The target was a DUF3833 family protein from an unclassified Sphingomonas. Its site was a patch of strands and loops where hydrophobic side chains lay beside positively charged ones.

Target sequence: MPVPPRGEAAGHPFDPIAFFDGHTQGNGRLKALMSGMRTVRVSGEGKTIDGTLTLVQRVEQEGKAARTRRWHLRQVAPGHYAGDLSDAAGPVTADISGNRLHIRFNAKGGFAVEQWLVLQPGGRAAQNHLVVRKFGIRVAVLDETIRKID

Starting minibinder, 71 residues: SEEEMERLAARHARRLREAGSSSGDAMNESFLAFFEEYLRRQGLDAEEVVEPNDALFARLLATFRRKLAER

Backbone model:
Amino acid sequence: MPVPPRGEAAGHPFDPIAFFDGHTQGNGRLKALMSGMRTVRVSGEGKTIDGTLTLVQRVEQEGKAARTRRWHLRQVAPGHYAGDLSDAAGPVTADISGNRLHIRFNAKGGFAVEQWLVLQPGGRAAQNHLVVRKFGIRVAVLDETIRKID
Amino acid sequence: SEEEMERLAARHARRLREAGSSSGDAMNESFLAFFEEYLRRQGLDAEEVVEPNDALFARLLATFRRKLAER
């Protein structure tokens, strides 16, 4: 099992608002209950207004209809971010440590979601490890590379 | 059925105990194996249960935990 990201200073502090502003494309593989690995593609369009990022993502999962989700994210203290997500049942929080970003939220349907993003050298890509739990049971894992397109 | 649920839960719990591991990862995987086998025998898809049917998910989890605690 992949271990949650360790703190490692890689030269580029992770600024999620700057990273997701503009166009991003994620490509990954999802392992969920009773399924083999499935491909996932995520197209993102982010715009930052008055310090708040609005990010609209179109999510295409192999074997499922495409869906759209919307994030709002703003910095609330140095290294700390808060916001919301259309899929979430409560607030989204995120914290950085160097080139690493840890995002947490509860999704509708009783799911707890955590994401660990690691900014890659050059600052134009991030590796994302995402875990979904229900009643404490890990029911899905996604490993994804997210790239800035513009 | 309830009897099949309990029988399957007991079998998977026994396998976990006989393997000698009580780590959270081992329990998680053993529960998922029980969960998937039960759904397969009932002709249910995981996506039809995990999101829309909290009651069945919770019942399966409670049953497995109960059988795991029996010695």

Binder helix 2 lay against the target's L33, M34, I137 and R138, helix 3 reached its L33, M34, K64, F111 and K134, and helix 4 covered its K134, F135, I137 and V139. All structures and changes in binding were computed, not measured. Each mutant was made from, and compared with, the best design so far, called the incumbent.

## Mutant 1: E29K

E29K reversed the charge of a helix 2 glutamate that formed a salt bridge with target R138. The mutation was expected to reduce affinity and was dropped. The lysine found no steady partner, and although binder M27 gained contact with target I137, that probably could not offset the lost charge pair.

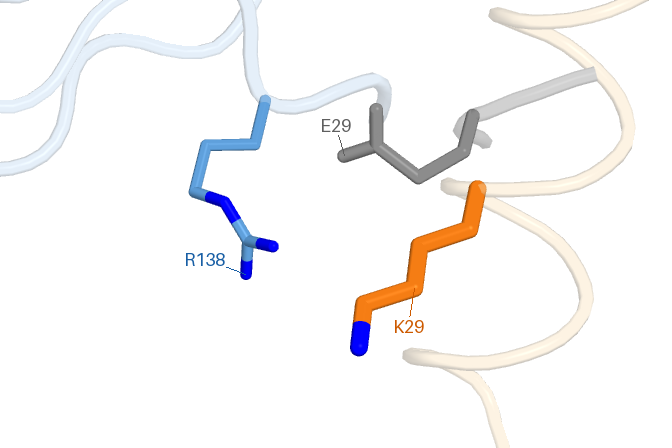
E29K beside target R138, with the old side chain gray, the new one orange and the target blue. Only one of the repeated predictions is pictured each time, with dashes for its possible hydrogen bonds; a bond that most other predictions lack is treated as absent in the text.

## Mutant 2: E36A, E51S

E36A shortened a helix 2 residue that touched target M34 and hydrogen-bonded to its backbone, while E51S shortened a helix 3 neighbor of target F111. Together they were expected to reduce affinity greatly. No reliable binding arrangement emerged, perhaps because the smaller side chains could not reach those partners.

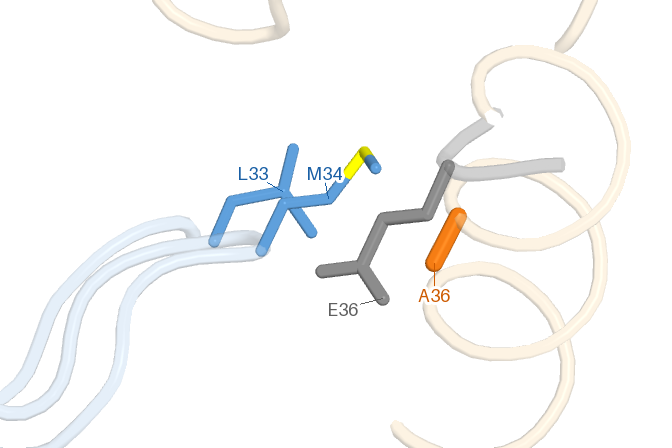
E36A with target L33 and M34.

## Mutant 3: N28G, L32F, A46K

In helix 2, N28G removed a side chain hydrogen-bonded to the backbone of target R138, and L32F enlarged one resting on target L33 and I137. A46K placed a charge where helix 3 met target L33 and M34. Expected affinity fell sharply, and the binder's placement became uncertain. A lost hydrogen bond, crowding or a poorly accommodated charge could each have contributed.

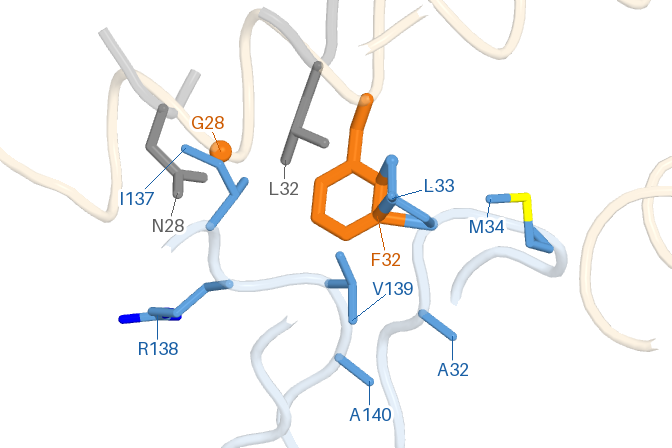
L32F and N28G with target L33, M34, I137 and R138.

## Mutant 4: E36D, L39E

E36D and L39E changed two helix 2 residues touching target M34, the first also bonded to its backbone. The pair was expected to reduce affinity substantially, and the complex could not be modelled reliably. Aspartate may have been too short for the hydrogen bond, or glutamate too polar beside methionine.

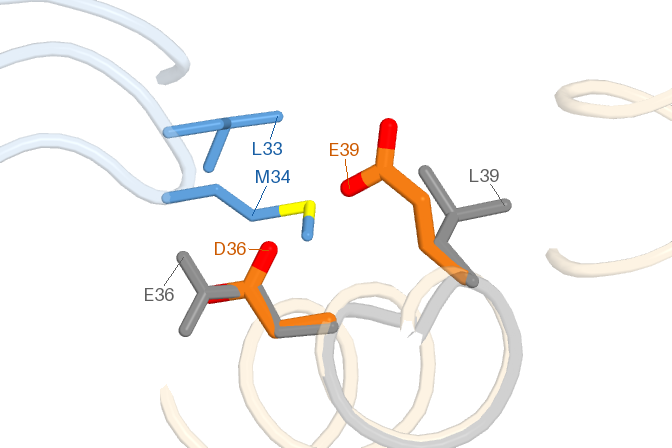
E36D and L39E, overlaid on the earlier pose, with target L33 and M34.

## Mutant 5: L32A, F57I

L32A trimmed the leucine against target L33 and I137, and F57I removed a helix 4 ring spanning target K134, F135, I137 and V139. A large reduction in affinity was expected. No convincing arrangement was found, plausibly because too little hydrophobic bulk remained at the center of the interface.

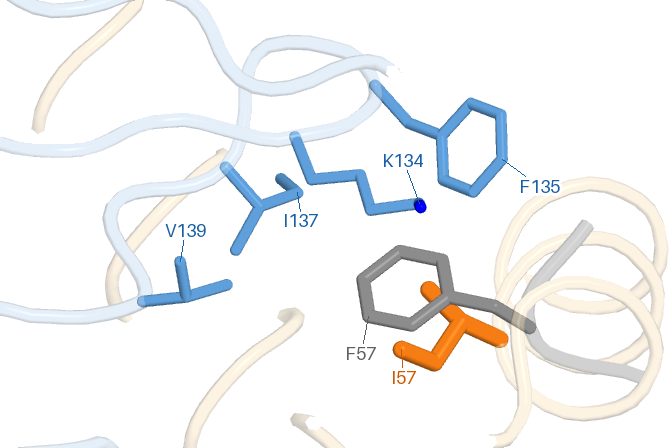
F57I with target K134, F135, I137 and V139.

## Mutant 6: E37D, V50L

E37D altered a helix 2 residue with no steady target contact. V50L lengthened a helix 3 residue that touched target F111 and hydrogen-bonded through its backbone to target K134. This mutant was expected to enhance affinity and became the incumbent. L50 kept both interactions and also reached target L33, while D37 stayed clear. Fuller hydrophobic packing was the likely reason, though neither mutation was tested alone.

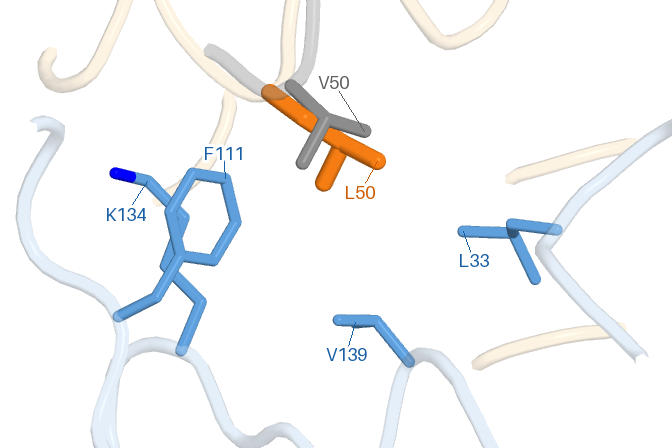
V50L with target L33, F111, K134 and V139.

## Mutant 7: A46P

A46P replaced the helix 3 alanine lying against target L33 and M34. On its own, it was expected to enhance affinity greatly, and it was carried forward. The proline only grazed target L33, but binder E29 and L32 now touched target M34, and binder E47 reached target L33. Binder L39 lost its contact with target M34. Proline restricts the backbone, so it may have seated the neighboring residues more favorably.

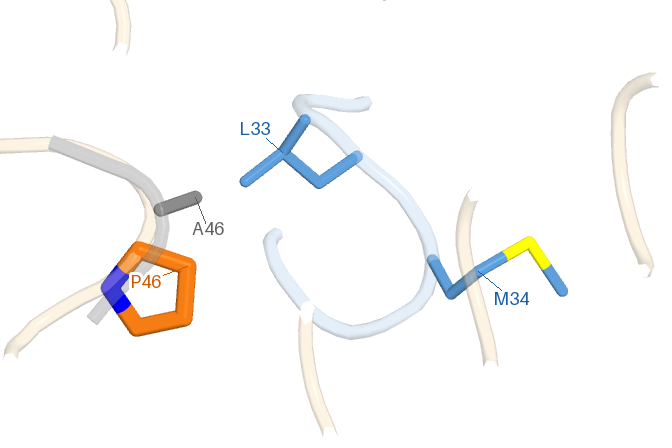
A46P with target L33 and M34.

## Mutant 8: S21D, E36R, P52H

S21D, in a loop, and P52H, in helix 3, changed residues without steady target contacts. E36R replaced a glutamate that by then touched target L33 and M34 and hydrogen-bonded to M34 and S35. Expected affinity was essentially unchanged, so the incumbent stayed. R36 still touched target M34 and bonded to the backbone of target L33, although the contacts gained with A46P disappeared. A long polar side chain of either charge seemed able to serve here.

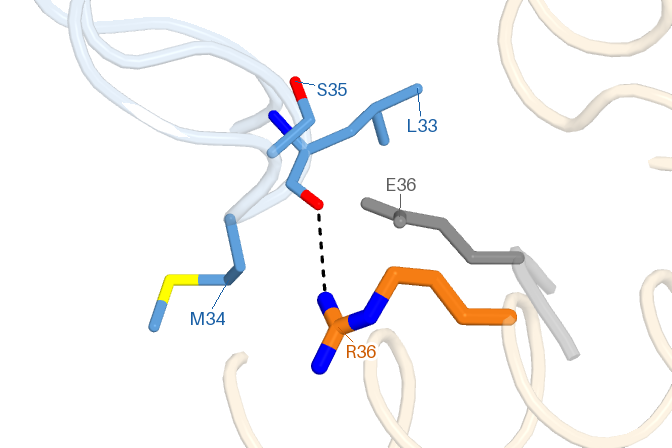
E36R with target L33, M34 and S35.

## Mutant 9: F57W

F57W enlarged the ring against target K134, F135, I137 and V139. It was expected to reduce affinity severely. Tryptophan kept those partners, and binder E51 gained a backbone hydrogen bond to target K134, but binder F35 and A58 lost target L33 and F135, respectively. The bigger ring probably pushed other parts of the interface apart.

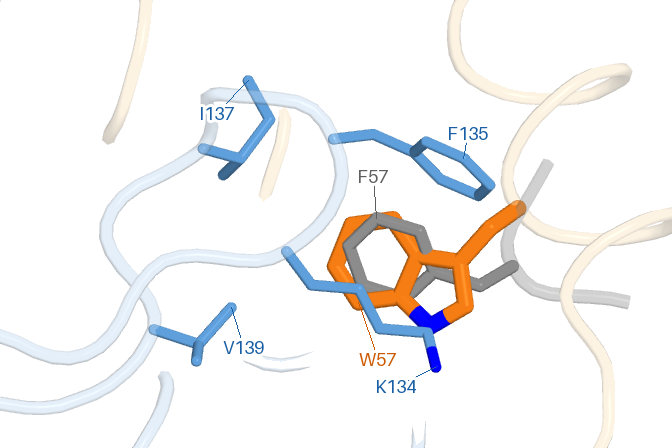
F57W with target K134, F135, I137 and V139.

## Mutant 10: D54V, F57S

In helix 4, D54V removed an aspartate that paired with target K134 and touched target F135, while F57S removed the ring covering those residues and target I137 and V139. Affinity was expected to drop steeply. The binder adopted a different pose, with V54 making no steady contact and S57 only brushing target I137. Losing both the salt bridge and the ring probably unmoored the helix.

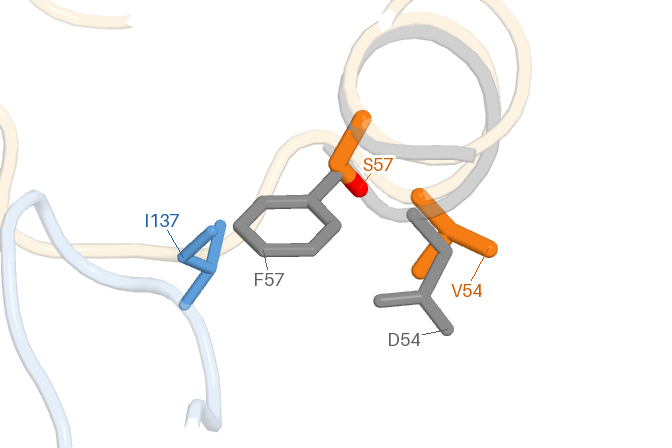
F57S and D54V with target I137, the old binder overlaid on the new pose.

## Mutant 11: E29Q, L32Q, E36D

E29Q, L32Q and E36D all changed helix 2 neighbors of target M34. Binder L32 also touched target L33 and I137, and E36 hydrogen-bonded to target M34 and S35. The combination was expected to reduce affinity greatly and gave no dependable complex. Glutamine may have been too polar at position 32, and aspartate, as before, too short at 36.

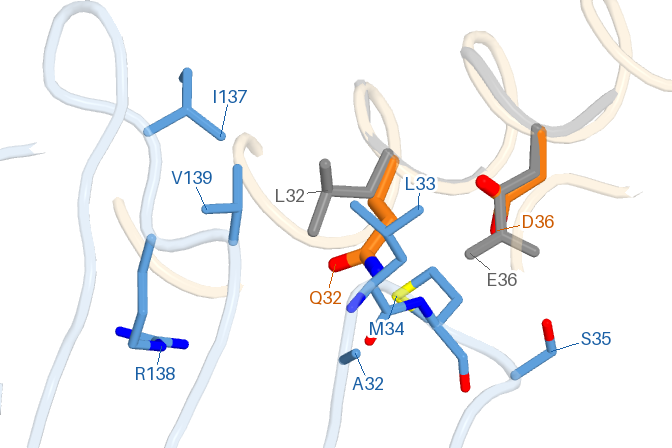
L32Q and E36D, overlaid on the earlier pose, with target L33, M34, S35 and I137.

## Mutant 12: D25R, F31D, D54E

In helix 2, D25R reversed a charge paired with target R138, and F31D replaced a ring resting on target I137. D54E lengthened the partner of target K134 and F135. Much lower affinity was expected, and the binder could not be placed with confidence. Charge repulsion or lost hydrophobic cover could explain this, leaving the effect of the milder D54E unknown.

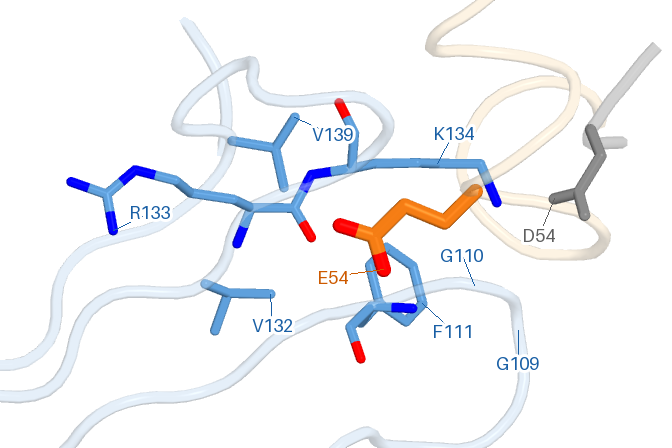
D54E, overlaid on the earlier pose, with target F111, K134 and V139.

## Mutant 13: E2R, M5I, P52H

E2R and M5I in helix 1, with P52H in helix 3, changed residues that had no steady target partners. The set was expected to enhance affinity and became the incumbent. The new residues made no steady contacts either, while binder E47 and E51 stopped touching target L33 and F111, respectively. The contacts did not explain the gain.

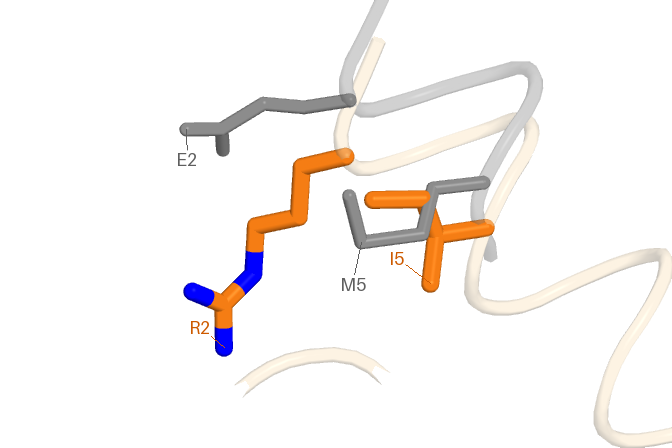
E2R and M5I, with no target residue near enough to draw.

## Mutant 14: L61F

L61F put a ring where a helix 4 leucine touched target I137. This was expected to reduce affinity. F61 reached both target F135 and I137, but binder D54 lost contact with the former and F57 with the latter. The added bulk apparently came at its neighbors' expense.

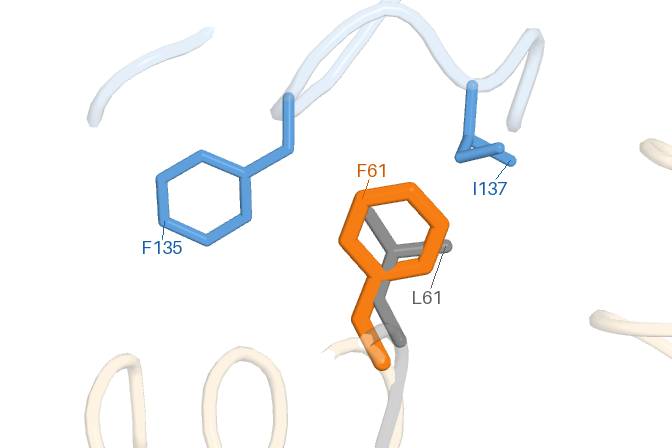
L61F with target F135 and I137.

## Mutant 15: L32F, L61M

L32F enlarged the leucine against target L33, M34 and I137, and L61M replaced another partner of target I137. The expected reduction in affinity was large. F32 additionally reached target V139, M61 kept its contact, and binder E51 regained target F111. However, binder N28 traded its hydrogen bond and packing with target R138 for contact with I137, and binder F35 lost target L33. The ring may have shifted helix 2, though its effect was not isolated.

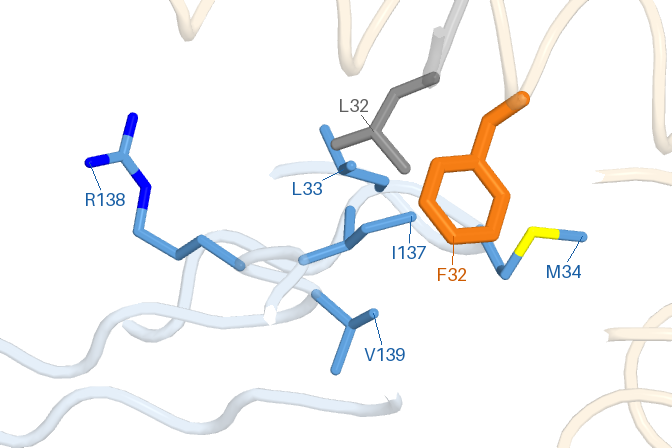
L32F with target L33, M34, I137, R138 and V139.

## Mutant 16: F31D, L32V, F35Y

F31D, L32V and F35Y altered the helix 2 face that covered target L33, M34 and I137. They were expected to reduce affinity heavily, and no trustworthy arrangement remained. An added charge, a shorter side chain and a hydroxyl together probably made this face a poor match for the nonpolar patch.

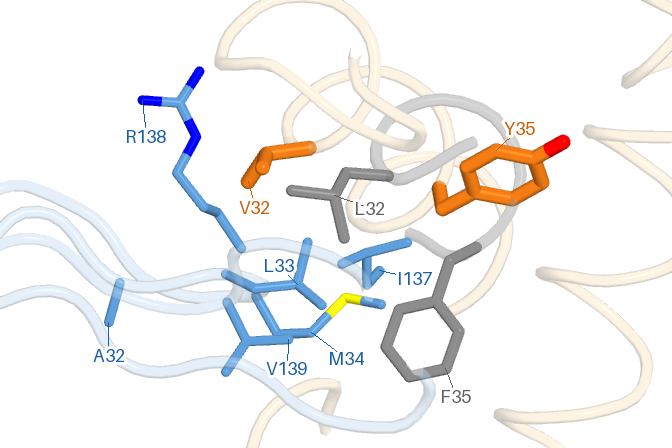
L32V and F35Y with target L33, M34, I137 and V139.

## The final design

Mutant 13 was the best overall. It carried E2R, M5I, E37D, A46P, V50L and P52H, which together were expected to enhance affinity greatly over the start, and its interface was predicted with confidence.

Final sequence: SREEIERLAARHARRLREAGSSSGDAMNESFLAFFEDYLRRQGLDPEEVLEHNDALFARLLATFRRKLAER

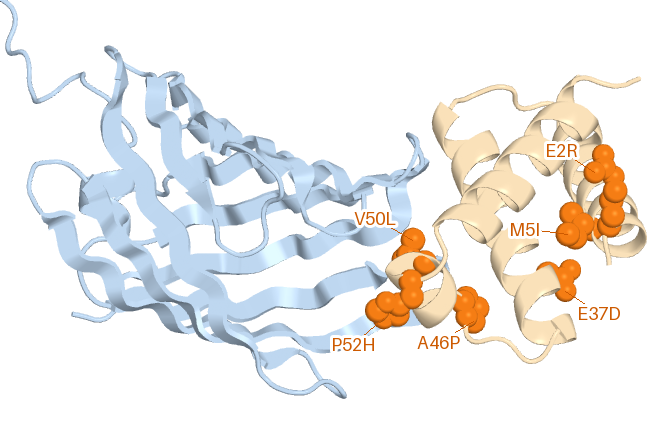
The final complex, with the target pale blue, the binder pale orange and the changed side chains as orange spheres.

## What this target wanted

The predictions favored a closely fitted hydrophobic center. Binder F31, L32 and F35 covered target L33, M34 and I137, while binder F57, A58 and L61 covered target K134, F135, I137 and V139. In helix 3, proline at 46 gave the clearest single gain, and leucine at 50 linked target L33 and F111 with K134 and V139.

Around that center, the favored design paired acids with the target's basic residues: D25 with R138, E47 with R38 and K64, and D54 with K134. Binder N28 and E36 hydrogen-bonded to the target backbone, and position 36 appeared to need a long polar side chain.

The predictions disfavored lysine at 29, larger rings at 57 and 61, and every combination that replaced L32, shortened E36 or F57, or put a charge at 31. They favored hydrophobic side chains just large enough to fill the space without displacing their neighbors.